Client: A tyrosine flanked by an aspartate and a proline stands out in one loop of this site. The protein is the FKBP-type prolyl isomerase domain of trigger factor from Nitratiruptor sp., and my binder is a nanobody.

Target: GDLVVIDFKGTLEDGSEIEGGSAQNFELRLGSGQFIPGFEEQVEGMKKGETKTIEVTFPEDYPNKELAGKKANFEVTLHTIKEKEKI

Starting nanobody: EVQLLESGGGLVQPGGSLRLSCAASGRIEDLYRVAWFRQAPGKERELVSEIRSGGKITYADSVKGRFTISRDNSKNTLYLQMNSLKPEDTAVYYCNAAEYRGILLYDYWGQGTLVTVSS

Backbone model:
Amino acid sequence: GDLVVIDFKGTLEDGSEIEGGSAQNFELRLGSGQFIPGFEEQVEGMKKGETKTIEVTFPEDYPNKELAGKKANFEVTLHTIKEKEKI
Amino acid sequence: EVQLLESGGGLVQPGGSLRLSCAASGRIEDLYRVAWFRQAPGKERELVSEIRSGGKITYADSVKGRFTISRDNSKNTLYLQMNSLKPEDTAVYYCNAAEYRGILLYDYWGQGTLVTVSS
């Protein structure tokens, strides 16, 4: 998958902040599985400079019981799309 | 950070058994996933079996009924009991652990232990 640079900031439905749910200038290889399910799929197709709010649901088997199964909204900004580098 | 060290690999005849162990440097009970993967020569690494948070266990179809994953949380050790071994089970077997830190999943891998099933 493509290598992209994004900002993201996540909140639960009640507006509370999510620990570990925000970052700036994060490098993400789309399709790597580094994010909870549903996150990377909604970033695919975003254009350079685009900001999008996406909704994801924490896995039911997420270890932190307070987050398992909860919906969260993430404001994602895609800064740049880098091509996949050869090994 | 979780360090993983596999042991128990070796040469075994078809139909034989081996038990793999994976010692972890920290608690494995709270992790999102502990798993065994394998990689045969010339092939991609594939999942053999996993234990997910909450205790759900899955097996690859090719090993169902022959392999059993288990863990001992008091010893932070993951096991793979391999029975009725076939030549196609020959591979390097890797221990894997995964944890979430916020919305990010981090994978940890051992260096692998070789299992050879051959006459």

Consultant: That is target Y62, numbering sequentially along each chain. The structures and binding outcomes we discuss all come from computation, not measurement. The nanobody's CDR3 places I103 among target F8, F35, I36, F39, F58 and F74, with backbone hydrogen bonds to G20 and I36. CDR1 and CDR2 meet the target's D61–P63 loop. Each trial mutates the working design, the best binder so far.

Client: Tell me whether D30F with I103V affects binding.

Consultant: It doesn't appear to in the prediction, so neither is kept. CDR1 position 30 only grazes target P63 either way. The shorter valine loses target F8 and F39 but gains G21 and keeps both backbone hydrogen bonds.

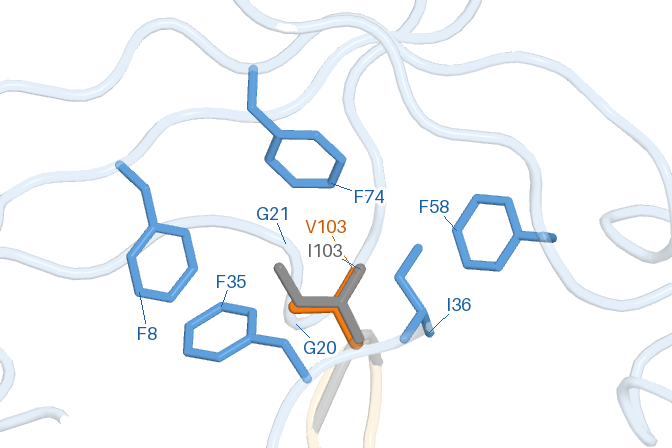
I103V near target F35, I36 and F58, with the old side chain gray, the new one orange and target residues blue. Dashes in these pictures mark polar contacts in a single prediction; the text goes by what most predictions agree on, which may be fewer bonds.

Client: Would you expect Y32F with Y100F to loosen the hold?

Consultant: Yes, the predicted hold loosens sharply. Y32 in CDR1 rests against target D61 and P63, and Y100 in CDR3 against I36 and Y62. Each loses only a hydroxyl, yet the variant can't be placed reliably, and the old contacts don't explain why.

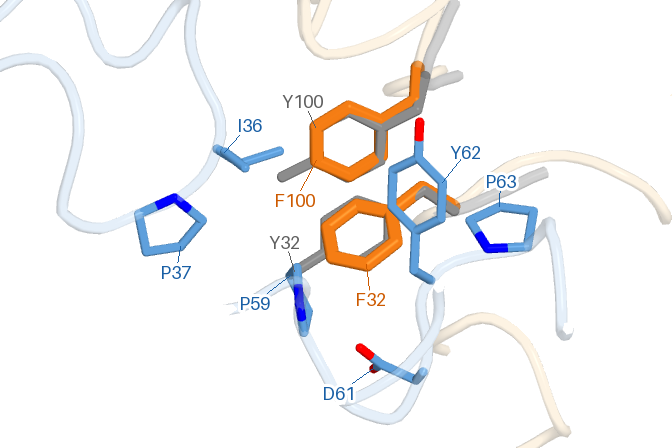
Y100F and Y32F with target I36, D61, Y62 and P63.

Client: If the working design acquires Y32W, Y100D and L104I, which way would binding move?

Consultant: Far downward, most likely. No dependable complex emerges. Charge replaces a ring beside target I36, position 32 grows, and position 104, which lies against target F26, Q34 and F35, branches differently. Any could be responsible.

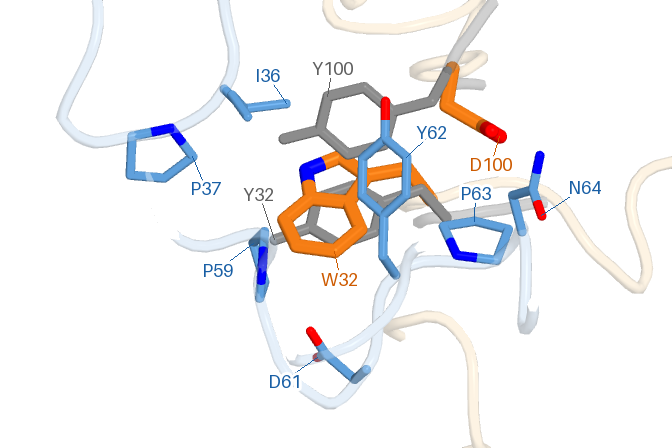
Y32W and Y100D with target I36, D61, Y62 and P63.

Client: Would D30V with Y106Q hurt the grip?

Consultant: Yes, predicted binding weakens greatly, and the arrangement becomes uncertain. The original residues merely brush target P63 and Q34, respectively, so their contacts offer little explanation.

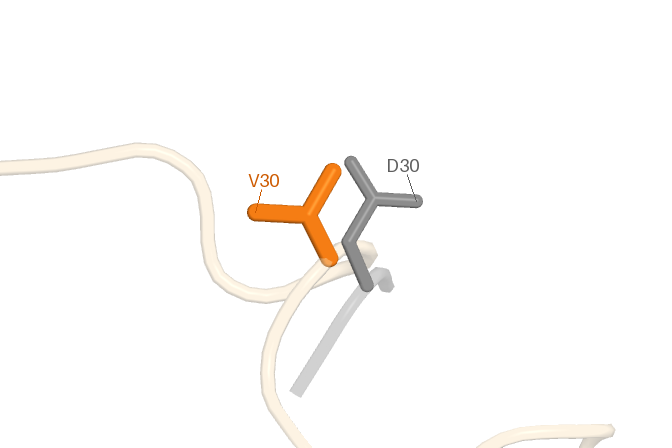
D30V, with no target residue close enough to draw.

Client: Tell me whether I103L with L105N changes binding.

Consultant: It seems to: predicted binding falls steeply, with no trustworthy placement. Leucine may fit the aromatic pocket differently, or polar asparagine may unsettle position 105, whose backbone hydrogen-bonds to target Q34.

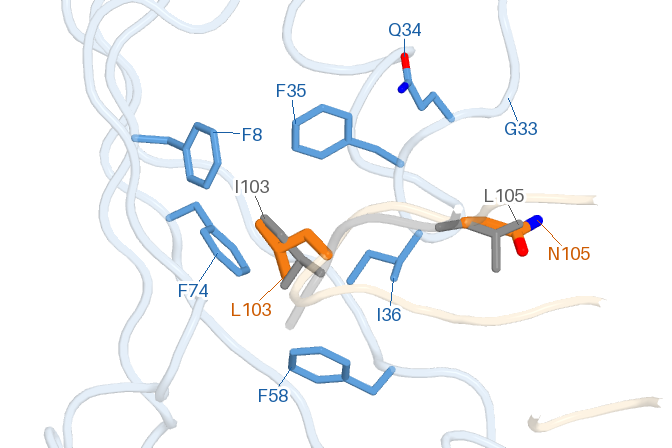
I103L and L105N with target Q34, F35, I36 and F58.

Client: Would you expect G102D with L104V to loosen the hold?

Consultant: Yes, drastically in the prediction, leaving the geometry unresolved. The backbone of binder G102 hydrogen-bonds to target Y62, where a side chain might crowd it. Valine also has less reach toward target F26.

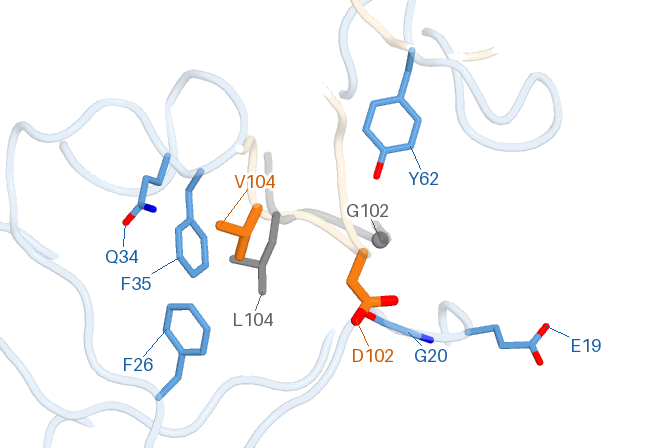
L104V and G102D with target F26, F35 and Y62.

Client: Suppose we add S53K, Y100L and I103W. Where does binding go?

Consultant: Far down, most likely, without a credible docking. Lysine removes the CDR2 hydroxyl that can hydrogen-bond to target D61's backbone, leucine replaces the ring against Y62, and tryptophan may overfill the pocket.

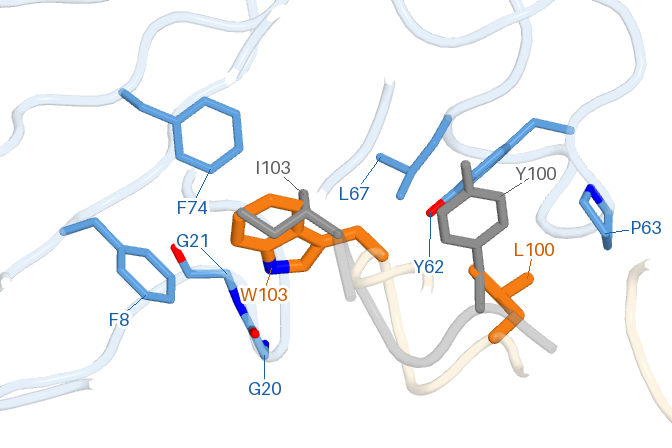
I103W and Y100L with target F8, Y62, P63 and F74.

Client: Would Y32W with L105R hurt the grip?

Consultant: Yes, it is predicted to weaken, though the new contacts are uncertain. A larger ring must fit by target D61 and P63, and a charged side chain near Q34. Either could interfere.

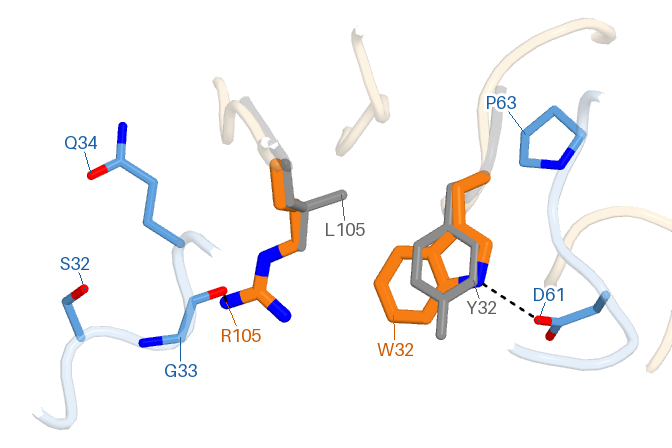
Y32W and L105R with target Q34, D61 and P63.

Client: Tell me whether D30F, Y100A and I103V together affect binding.

Consultant: They seem to: predicted binding improves, and this becomes the working design. The first trial differs only at position 100, so Y100A makes the difference in this background. Alanine touches target Y62 and P63, where tyrosine touched I36 and Y62. Binder Y32 shifts from D61 to Y62, L105 gains F35, and L104 loses Q34. Removing bulk plausibly lets the loops settle around Y62.

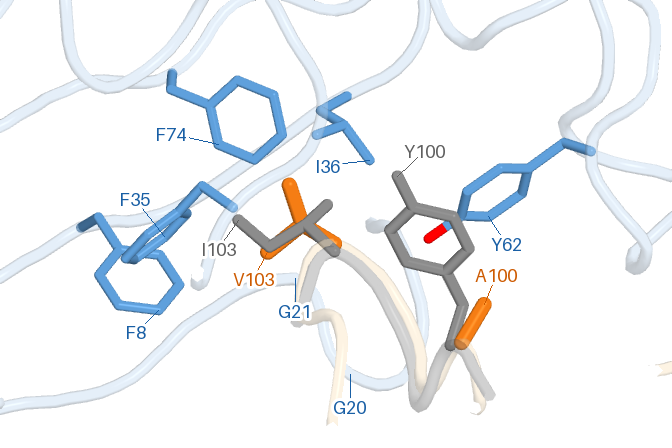
I103V and Y100A with target F35, I36, Y62 and F74.

Client: Would you expect L104N with L105P to loosen that hold?

Consultant: Yes, the modelled loss is large, and no reliable structure results. Asparagine offers target F26 and F35 a polar group in place of leucine. Proline lacks a backbone NH, which could disrupt the pairing with target Q34.

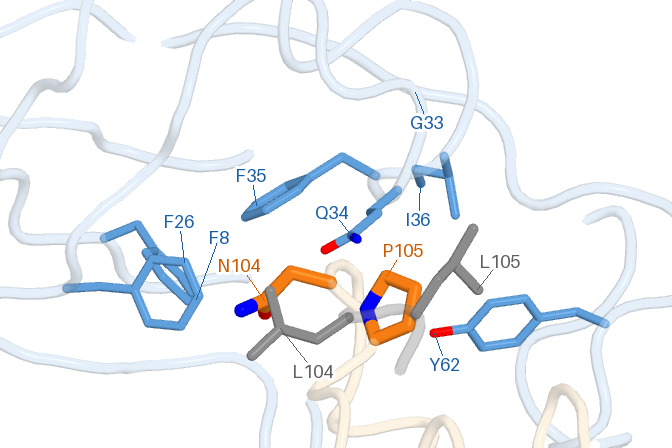
L104N and L105P with target F26, Q34 and F35.

Client: If the working design acquires L31I and V103P, which way would binding move?

Consultant: Upward, most likely, so both are carried forward. Proline gives up the hydrogen bond to target G20 but keeps the one to I36, and trades F8 for F58. A proline ring seems natural in a prolyl isomerase's pocket. However, while I31 only skims target P63, neighbouring F30 now lies against P63 and N64, so either mutation could deserve credit.

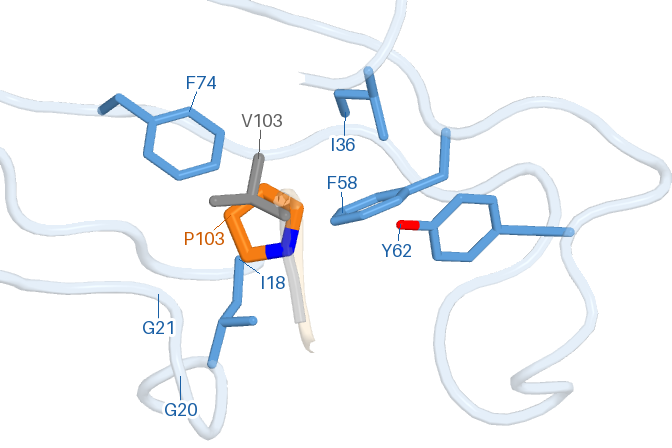
V103P with target G20, I36, F58 and F74.

Client: Would Y32F, R52D and L104F hurt the grip?

Consultant: Yes, predicted binding suffers badly. Binder R52's salt bridge to target D61 disappears, and aspartate would bring a like charge. Binder S53 loses its hydrogen bond, F32 loses Y62, and F30 leaves P63 and N64 for E19. F104 keeps its position's contacts and adds Q34, so the damage probably lies along the D61 loop.

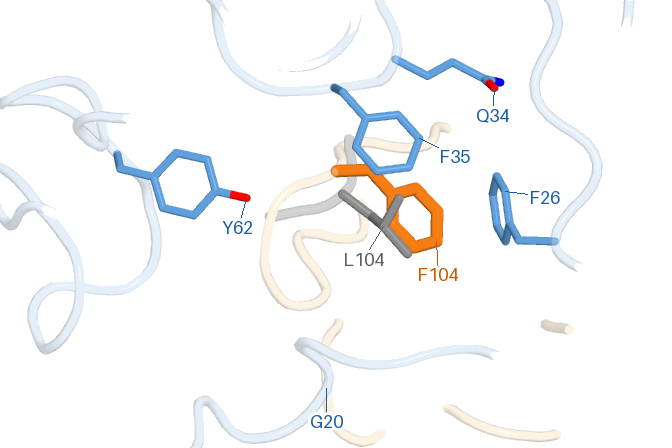
L104F with target F26, Q34 and F35.

Client: Tell me whether F30L with Y32V affects binding.

Consultant: It seems to: predicted binding drops heavily, and the placement is unclear. CDR1 loses both rings covering target Y62, P63 and N64. Smaller side chains may cover that loop poorly.

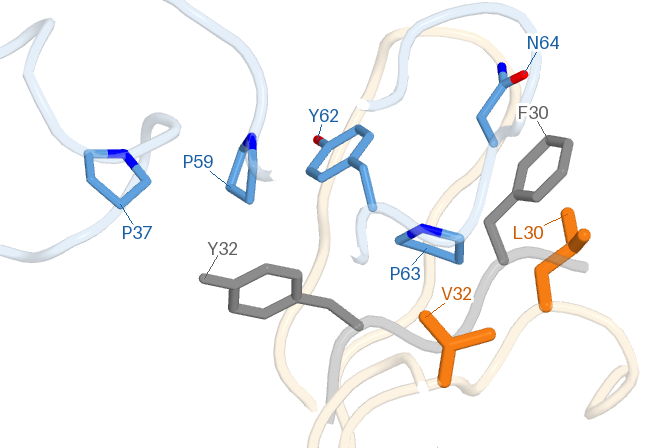
Y32V and F30L by target Y62, P63 and N64, with the variant laid onto the earlier design's pose.

Client: Would you expect G54N with P103I to loosen the hold?

Consultant: Yes, substantially in the prediction. N54 in CDR2 presses against target D61, which glycine hardly reached. Isoleucine trades target G21 for F39, and binder L105 moves from Y62 to I36. These modest changes don't explain so large a loss.

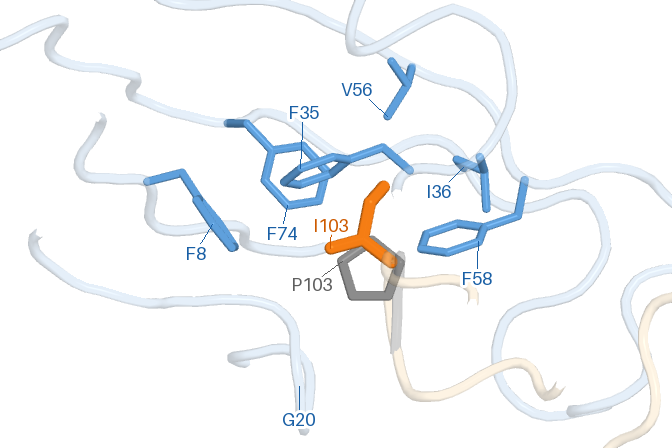
P103I with target F35, I36, F58 and F74.

Client: Suppose we add G54K and P103D. Where does binding go?

Consultant: Downward, most likely. K54 reaches target D61 but also approaches the like-charged K65. D103 keeps the backbone bond to target I36 while placing a carboxylate among phenylalanines. Either charge could be costly.

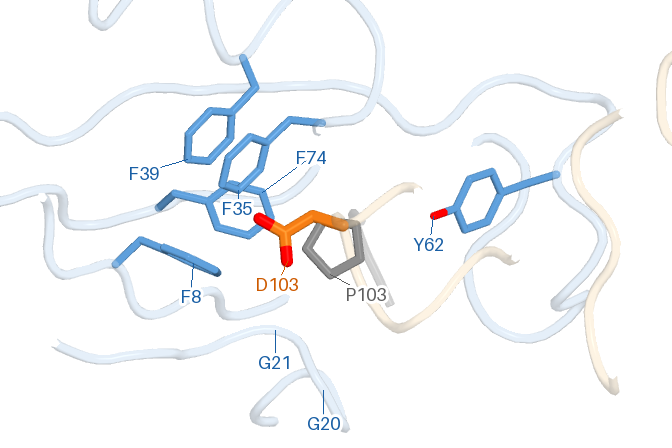
P103D with target F8, F35 and F74.

Client: Would F30Q with P103V hurt the grip?

Consultant: No, predicted binding holds steady, and the working design stays. Glutamine still touches target P63 and hydrogen-bonds to N64's backbone. Valine recovers F8 and the bond to G20. Neither the phenylalanine nor the proline appears indispensable.

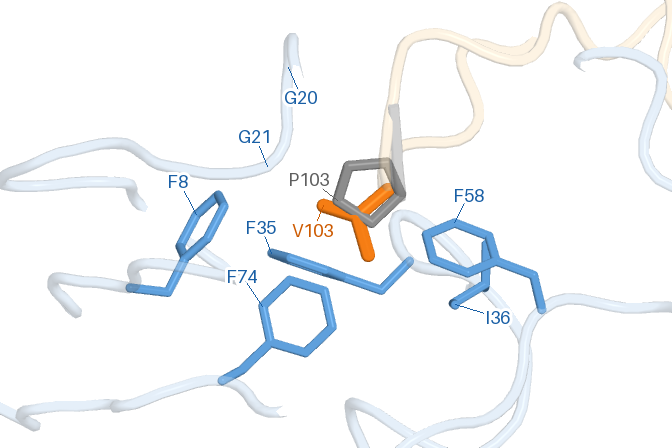
P103V with target F8, G20, I36 and F58.

Client: Tell me whether R52W with G102D affects binding.

Consultant: It seems to: predicted binding is far weaker, with no convincing complex. Tryptophan cannot form the salt bridge to target D61, and aspartate adds bulk and charge by Y62. Their effects can't be separated.

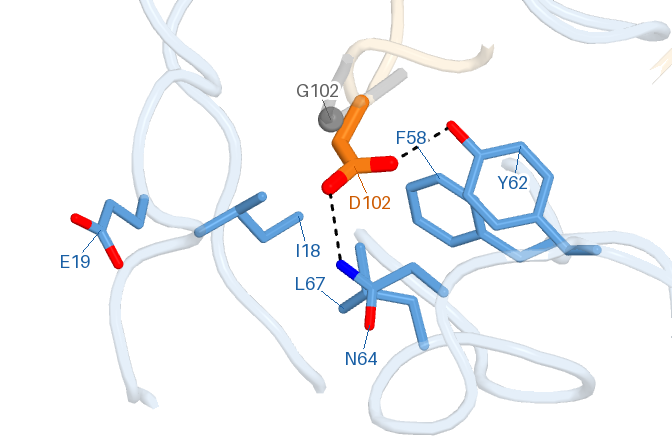
G102D with target I18, E19, F58 and Y62.

Client: Would you expect F30D with I31A to loosen the hold?

Consultant: Yes, the predicted hold loosens. Position 30 gives up its fit against target P63 and N64, and both new residues only graze P63. Losing that coverage is a plausible cause, though I31 might also support CDR1's shape.

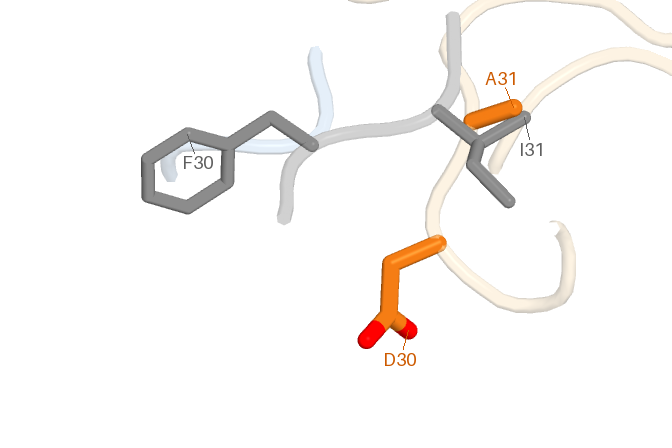
F30D and I31A, with the old binder laid onto the new pose and no target residue close enough to draw.

Client: If the working design acquires F30S, Y32M and R101T, which way would binding move?

Consultant: Downward, most likely. S30 loses target N64, and M32 leaves P63 while gaining P59 and D61. Position 101 stays marginal, but binder P103 trades F58 for F8 and L105 leaves Y62. A poorer fit around the Y62 loop may be responsible.

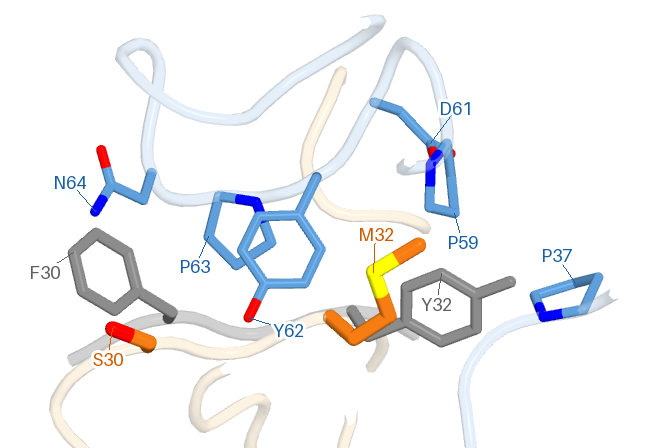
Y32M and F30S with target P59, D61, Y62 and P63.

Client: Which design comes out best overall?

Consultant: The one carrying D30F, L31I, Y100A and I103P. It is predicted to bind far better than the start, with moderate confidence in its interface.

Final nanobody: EVQLLESGGGLVQPGGSLRLSCAASGRIEFIYRVAWFRQAPGKERELVSEIRSGGKITYADSVKGRFTISRDNSKNTLYLQMNSLKPEDTAVYYCNAAEARGPLLYDYWGQGTLVTVSS

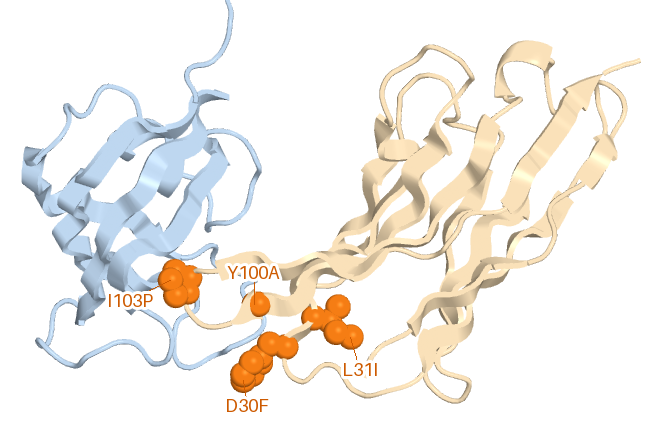
The whole final complex, with the target pale blue, the binder pale orange and side chains that differ from the start as orange spheres.

Client: So what does this target want from a binder?

Consultant: The predictions favor a compact nonpolar residue at binder position 103, proline or valine, in the pocket of target F35, I36, F58 and F74. Around it, they favor G102, L104 and L105, with backbone hydrogen bonds to target Y62, I36 and Q34 and leucines against F26 and F35. At position 100, small alanine is the best-supported gain.

Along the target's D61–N64 loop, they favor binder Y32 against Y62 and P63, R52 and S53 engaging D61, and phenylalanine or glutamine at 30 reaching P63 and N64, alongside I31.

They argue against charge or great bulk at 103, side chains at glycines 54 and 102, polar replacements for the two leucines, and losing Y32 or R52. Those mutations all came in combinations, so each individual warning remains an inference.